# Reading a minibinder's interface with mycothiol acetyltransferase

Here is our target, a bacterial mycothiol acetyltransferase: MRIRLAGPADHVAVGDVTAAAYAPFLLGPDDPYVARLRDAATRAREAELWVASPDDSDEVLGSVTDCPPGSPWREVAEDDEGEFRMLSVAPGTQGQGVGRALVDHVLQRWRVRGASVVVLSSLREMSTAHRLYGRLGFERLPERDWQPVPDVHLICFRRNL

And here is our starting binder, 76 residues long: GMTEREIKLLFRAIFVYFFDVLKENGIKQRKFWKELYKQTDDYMKENGLKNITEEEYIKLFVEQFNILLEEIKRKQ

Predicted structure:
């Protein structure tokens, strides 16, 4: 398995994988957030869009948006902290370590950048992702929890590097 | 009136649009959203607005967004 920056040829597939991973937590195909999740091109321009692929193909197994300093996609990080968003894994590849590989890659990039902490916010209902974060050494950071809209709750996690 | 589902969809559309407005203006998301909710709640208390409909709340929320946004842009 290879972790690589998305190119333009990946954007449709990243959008599909991301929308599919989030679909159980959205209000259906007409949820306005679906288009936001599908728009890989904007995230690739304004942040670092990382993709997991098999060693022998460019198939998109999963993706994550790493939000470097100055990126407008940063939501909850302080200026000296790392942040990533929109971790997604294709449904047919769950249990193959794709999510772990993507997160480990992003954590290593933040170590190289000299950050001491990485943070993220996640939908409260995405319990499978929360368990992965726990296994990877993330802990709850409840003082940064927030609600973008009344029926959506984002809970935050922190990991020391 | 709008159904509960239609109201939830409208809030999500408002969030997506306002997120992009804040992004284009270089405004940090979490701080703005927390202040917007606080400002809206304060307005309701100060004006004795109790038991307003969700549709009435959305209109007020959009009004408070524009006020807060202009206030922050003036300070930049």
């Amino acid at each position: 398995m290879r972790i690589r920056l998305a190119g333009p040829a990946d954007h449709v597939a990243v959008g599909d994988v991301t929308a599919a991973a989030y679909a159980p937590f959205l209000l259906g195909p007409d949820d306005p957030y679906v288009a936001r999740l599908r728009d890989a091109a904007t995230r690739a321009r304004e942040a670092e869009l990382w993709v997991a692929s098999p060693d022998d193909s460019d198939e998109v197994l999963g993706s994550v948006t790493d939000c470097p300093p100055g990126s407008p996609w940063r939501e909850v990080a302080e200026d000296d902290e790392g942040e990533f968003r929109m971790l997604s894994v294709a449904p047919g590849t769950q249990g193959q370590g794709v999510g772990r590989a993507l997160v480990d890659h992003v954590l290593q990039r933040w170590r190289v950048r000299g950050a001491s902490v990485v943070v993220l916010s996640s939908l409260r209902e995405m319990s499978t992702a929360h368990r992965l974060y726990g296994r990877l050494g993330f802990e709850r950071l409840p003082e940064r929890d927030w609600q973008p809209v009344p029926d959506v709750h984002l809970i935050c996690f922190r990991r020391n590097l | 009136g709008m159904t509960e589902r239609e109201i939830k969809l409208l809030f999500r559309a408002i969030f997506v649009y306002f997120f992009d407005v804040l992004k284009e203006n270089g405004i940090k998301q979490r701080k703005f959203w927390k202040e917007l909710y606080k400002q809206t709640d304060d307005y309701m208390k100060e004006n004795g607005l109790k038991n307003i409909t969700e549709e009435e709340y959305i209109k007020l929320f959009v009004e408070q967004f524009n006020i807060l946004l202009e206030e922050i842009k003036r300070k930049q």

Let's look at the site. The binder's first helix lies across target residues Leu27 to Arg36, a mix of nonpolar and charged side chains. Its first and second helices both meet a target loop running from Trp146 to Asp151, and an acidic target loop around Glu75 lies alongside.

All the structures and binding effects we discuss come from computation, not measurement. We compare each design with the parent sequence, meaning the best one so far.

## Tryptophan in place of Ala13, phenylalanine in place of Tyr37

On the binder, Ala13 touches the target's Pro32, while Tyr37 rests on target Pro148 and hydrogen-bonds to its backbone. Carrying both edits, the binder is predicted to attach about as firmly, so the parent sequence stays.

The tryptophan finds no partner beyond Pro32. The phenylalanine touches target Gln147 and Pro148 but lacks the hydroxyl for the hydrogen bond. Either that bond matters little, or the edits offset each other.

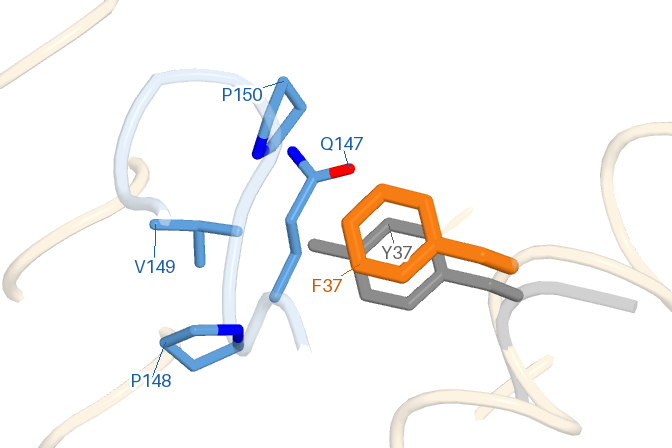
Phenylalanine (orange) in place of Tyr37 (gray), with target Gln147 through Pro150 in blue. These views use one predicted model apiece and draw its polar contacts as dashes; only those that persist from model to model count as bonds in the text.

## Methionine in place of Phe15

Phe15, in the binder's first helix, lies against target Trp146, Pro148 and Val149. The edit leaves predicted affinity about the same, and we keep the parent sequence.

Methionine gives up Trp146 but holds the others, and binder Arg12, Phe19 and Lys23 pick up contacts. A flexible nonpolar chain can apparently stand in for the ring.

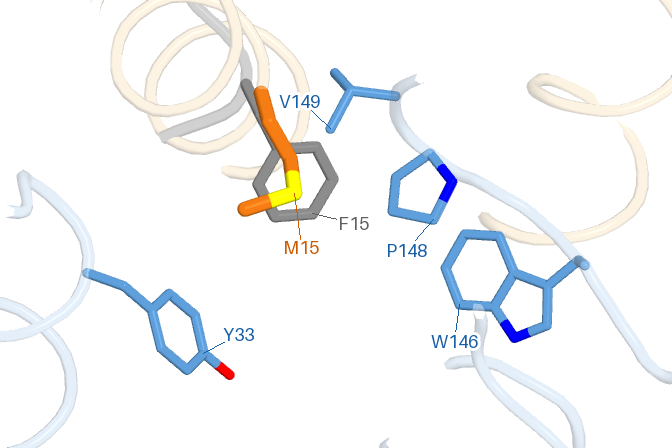
Methionine in place of Phe15, beside target Tyr33, Trp146, Pro148 and Val149.

## Glycine in place of Arg30

Now to the binder's second helix, where Arg30 leans on target Val76. Per the model, glycine here probably boosts affinity, and this design becomes the parent sequence.

Gly30 forms a hydrogen bond with target Glu75, backbone to backbone. Binder Lys34 also bonds to the backbone of target Glu143, and binder Arg12 reaches target Val149. Removing a long side chain may let the helix settle closer.

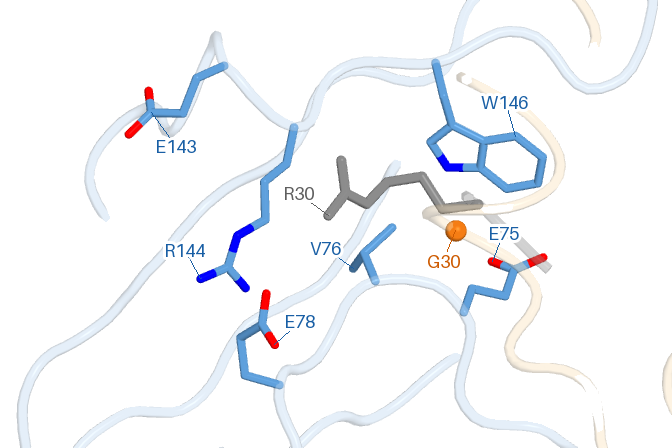
Glycine in place of Arg30, near target Glu75, Val76 and Glu143.

## Serine in place of Leu9, leucine in place of Phe11

In the binder's first helix, Leu9 touches target Leu27 and Asp30, and Phe11 covers target Val149 and Pro150. With these edits, the binder is expected to attach far less firmly.

Serine only grazes target Leu27 and Pro32, while leucine keeps the ring's partners. Other contacts shift, and binder Tyr37 loses its hydrogen bond. Less buried nonpolar surface is a plausible cause, though this design cannot divide the blame.

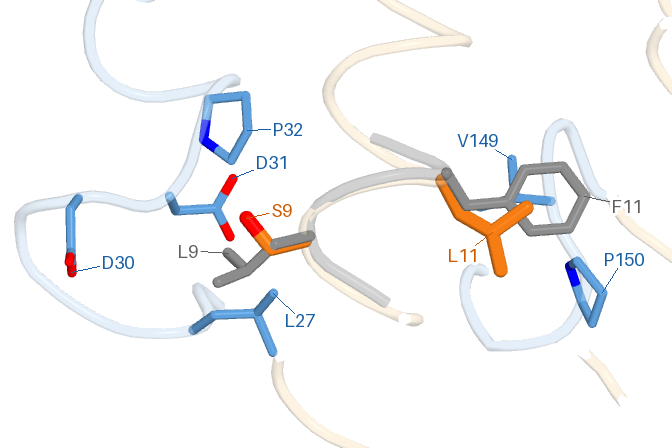
Serine in place of Leu9 and leucine in place of Phe11, with target Leu27, Asp30, Val149 and Pro150.

## Methionine in place of Phe15, isoleucine in place of Gln29

Binder Phe15 still meets target Trp146, Pro148 and Val149, and Gln29, in the binder's second helix, touches target Glu75. Together the edits boost predicted affinity, and both join Gly30 in the parent sequence.

Met15 touches target Tyr33, Pro148 and Val149. Ile29 and binder Phe19 now meet Trp146, and binder Trp33 hydrogen-bonds to that target loop's backbone as binder Tyr37 loses its bond to Pro148. A nonpolar cluster around Trp146 may explain the gain. Methionine was neutral earlier, but we never see isoleucine alone, so the credit goes to the pair.

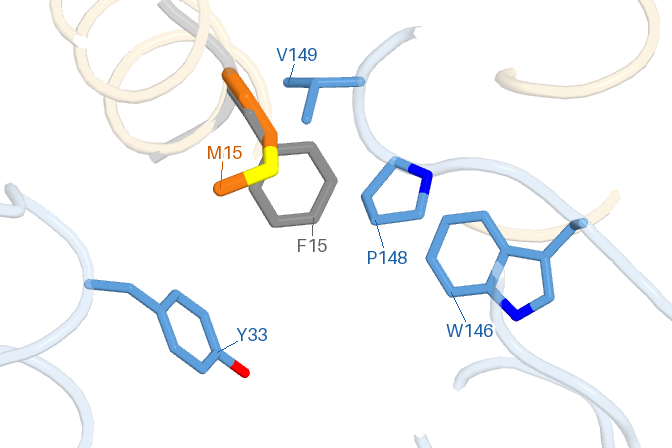
Methionine in place of Phe15, among target Tyr33, Trp146, Pro148 and Val149.

## Leucine in place of Phe11, isoleucine in place of Trp33

Binder Phe11 covers target Val149 and Pro150. Binder Trp33 lies against target Trp146 and Pro148 and bonds to the backbone of Gln147 and Pro148. Per the model, these edits probably lower affinity sharply.

Both replacements keep their nonpolar partners, but isoleucine has no side-chain hydrogen-bond donor. Losing those bonds, along with the broad rings, likely loosens the hold on the loop.

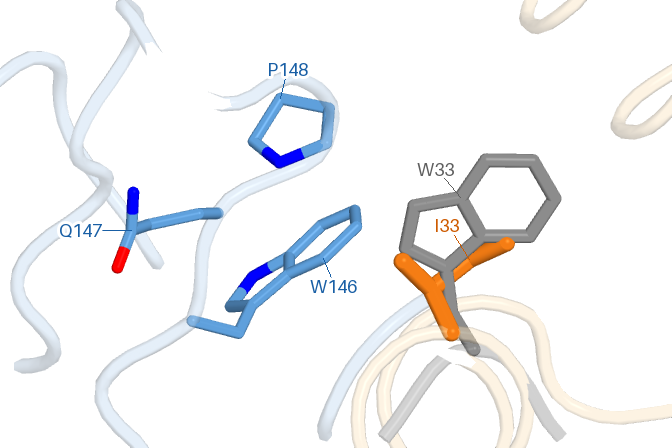
Isoleucine in place of Trp33, beside target Trp146, Gln147 and Pro148.

## Threonine in place of Lys8, glycine in place of Asp20

Along the binder's first helix, Lys8 touches target Asp151, and Asp20 forms a salt bridge with target Arg36. Carrying this pair, the binder is predicted to attach much less firmly.

Threonine touches target Leu27 instead, and glycine has no lasting partner. The lost charge pairing may be responsible, and glycine in mid-helix could also weaken the helix itself.

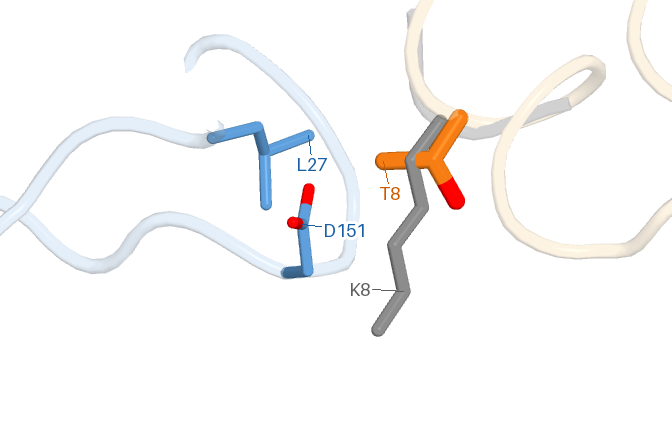
Threonine in place of Lys8, with target Leu27 and Asp151.

## Glutamate in place of Phe19

Phe19, in the binder's first helix, rests against target Trp146. The edit severely compromises computed affinity.

Glutamate does form salt bridges, with target Arg36 and Arg85, but it leaves Trp146 and sits near the like charge of target Glu75. New salt bridges apparently cannot repay that repulsion and the lost aromatic contact.

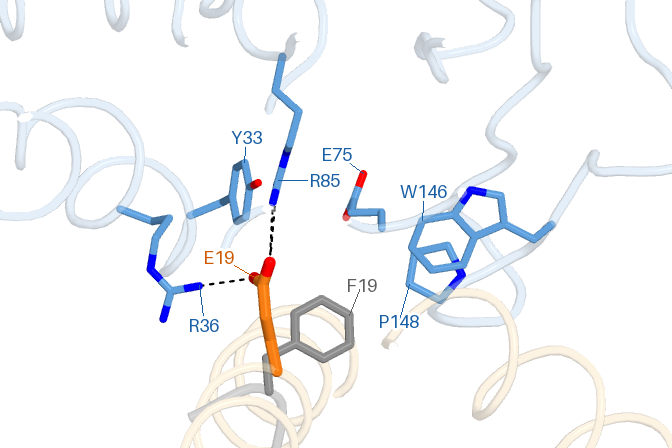
Glutamate in place of Phe19, among target Arg36, Glu75, Arg85 and Trp146.

## Isoleucine in place of Trp33

Recall that binder Trp33 offers both a ring and hydrogen bonding to target Trp146 through Pro148. Per the model, isoleucine alone probably lowers affinity a great deal.

It still touches Trp146 and Pro148, but the hydrogen bonds vanish. Binder Met15 also loses Pro148, and binder Tyr37 its bond to target Gln147. The tryptophan seems to help position its neighbours too.

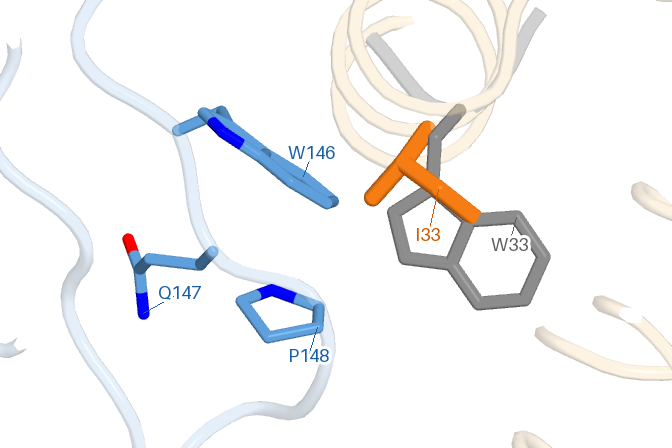
Isoleucine in place of Trp33, facing target Trp146, Gln147 and Pro148.

## Glutamate in place of Phe19, alanine in place of Trp33

Both binder rings touch target Trp146, and Trp33 also bonds to the adjoining backbone. With both replaced, the binder is expected to attach far less firmly.

The model cannot place this design reliably, so we have no new contacts to read. The result fits the losses we saw on changing each position separately.

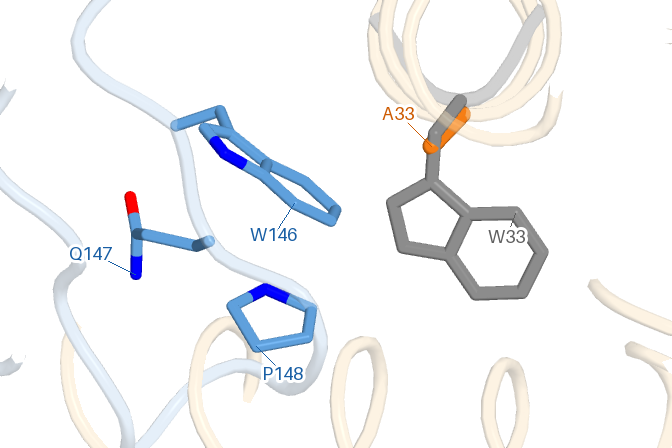
Alanine in place of Trp33, laid onto the parent's pose beside target Trp146, Gln147 and Pro148.

## Leucine in place of Phe11, aspartate in place of Glu54

Binder Phe11 sits on target Val149 and Pro150, while Glu54, in the binder's third helix, makes no persistent contact. The pair greatly compromises predicted affinity.

Leucine keeps only Val149, and aspartate stays off the target. Binder Lys34 loses its bond to target Glu143. Poorer coverage of the loop may contribute, but the contacts do not reveal aspartate's part.

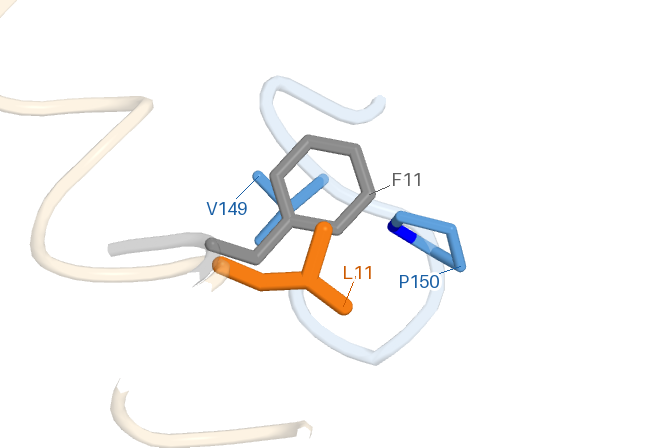
Leucine in place of Phe11, with target Val149 and Pro150.

## Arginine in place of Lys8, leucine in place of Phe11

Binder Lys8 touches target Asp151, next to where binder Phe11 covers Val149 and Pro150. Per the model, these edits probably lower affinity.

Arginine makes a salt bridge with Asp151 and reaches target Leu27, while leucine loses Pro150. Whatever the new bridge offers, it seems insufficient to replace the ring.

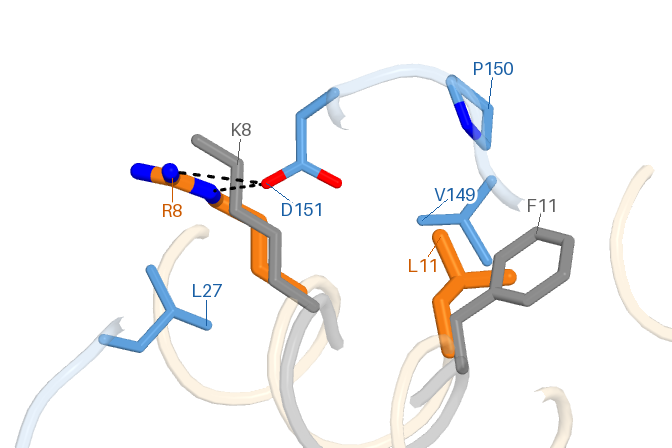
Arginine in place of Lys8 and leucine in place of Phe11, with target Leu27, Val149, Pro150 and Asp151.

## Glutamate in place of Arg12, asparagine in place of Asp20

From the binder's first helix, Arg12 forms salt bridges with target Asp31 and Asp151 and touches Leu27, Pro32 and Val149. Binder Asp20 pairs with target Arg36. Carrying these edits, the binder is predicted to attach far less firmly.

No dependable bound structure emerges. We can infer that glutamate would face repelling aspartates, while neutral asparagine would forfeit the salt bridge to Arg36.

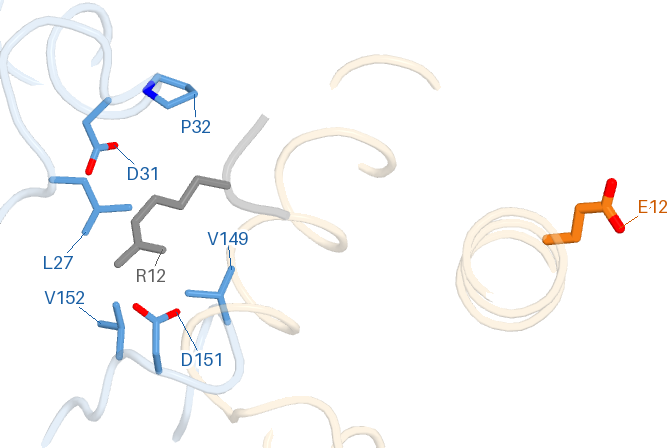
Glutamate in place of Arg12, laid onto the parent's pose near target Asp31, Pro32 and Asp151.

## Isoleucine in place of Met15, threonine in place of Trp33

Binder Met15 touches target Tyr33, Pro148 and Val149, and binder Trp33 holds target Trp146 through Pro148. These edits badly compromise modelled affinity.

The binder's placement is uncertain. Losing tryptophan was already costly, and both newcomers branch close to the backbone, which tends to suit helices less well.

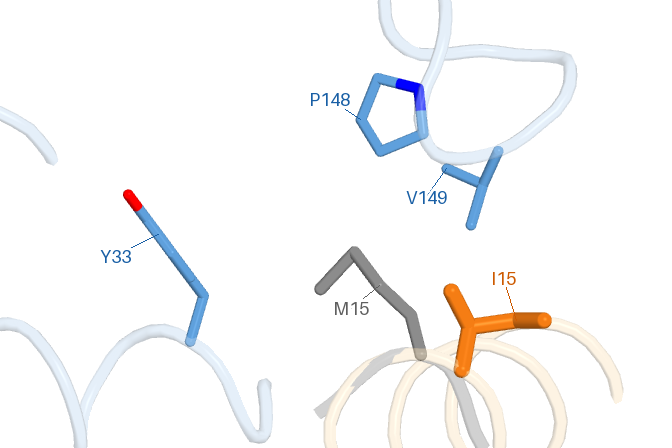
Isoleucine in place of Met15, with target Tyr33, Pro148 and Val149.

## Tyrosine in place of Lys8, asparagine in place of Leu9

Binder Lys8 meets target Asp151, and binder Leu9 meets target Leu27 and Asp30. Per the model, this pair probably lowers affinity steeply.

Again we have no trustworthy arrangement to inspect. The edits remove a positive charge near an aspartate and a nonpolar partner for Leu27, and either could matter.

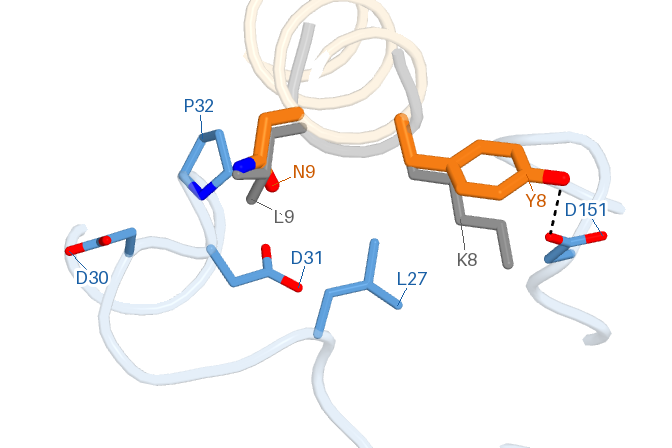
Tyrosine in place of Lys8 and asparagine in place of Leu9, near target Leu27, Asp30 and Asp151.

## Leucine in place of Met15, tyrosine in place of Ile29

Binder Met15 spans target Tyr33, Pro148 and Val149, while binder Ile29 touches target Trp146. With these edits, the binder is expected to attach much less firmly.

Leucine no longer reaches Tyr33, tyrosine keeps Trp146, and binder Arg12 loses Val149. Shape may matter, but these modest changes do not explain so large a drop.

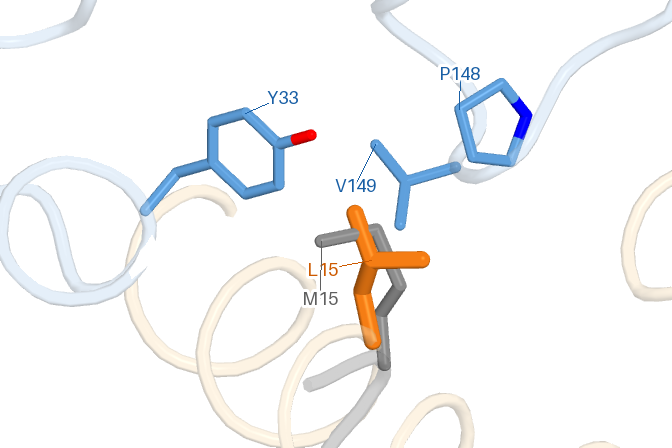
Leucine in place of Met15, beside target Tyr33, Pro148 and Val149.

## Leucine in place of Phe11

Here the only edit is at binder Phe11, over target Val149 and Pro150. It compromises predicted affinity.

Leucine touches only Pro150, suggesting that the broader ring covers this patch better. Every design with this leucine falls behind its parent, and the larger drops probably involve the accompanying edits.

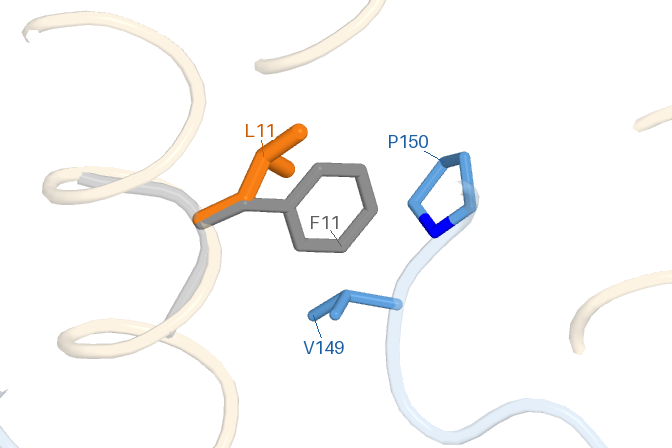
Leucine in place of Phe11, facing target Val149 and Pro150.

## What this target wants

Our best design carries methionine in place of Phe15, isoleucine in place of Gln29 and glycine in place of Arg30, and is predicted to bind more firmly than the start.

Its sequence is: GMTEREIKLLFRAIMVYFFDVLKENGIKIGKFWKELYKQTDDYMKENGLKNITEEEYIKLFVEQFNILLEEIKRKQ

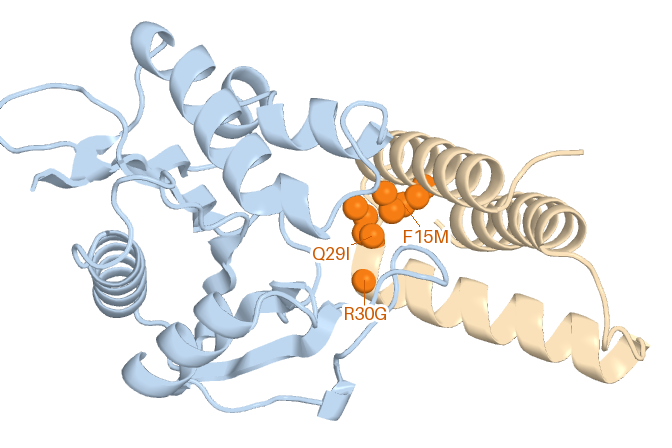
The whole complex, with the target pale blue, the binder pale orange and side chains that differ from the start as orange spheres.

The predictions favor broad nonpolar coverage of the target loop from Trp146 to Pro150. On the binder, that means phenylalanine at 11 and 19, and tryptophan at 33 for its ring and its hydrogen bonding. They also favor methionine at 15 together with isoleucine at 29, and glycine at 30, where the two backbones meet.

Around that core, they favor keeping binder Leu9 against target Leu27, positive side chains at 8 and 12 facing the target's aspartates, and Asp20 facing target Arg36, although that evidence comes from paired edits.

They argue against shrinking the rings at 11 and 33, or putting a negative charge at 19, even when it brings new salt bridges.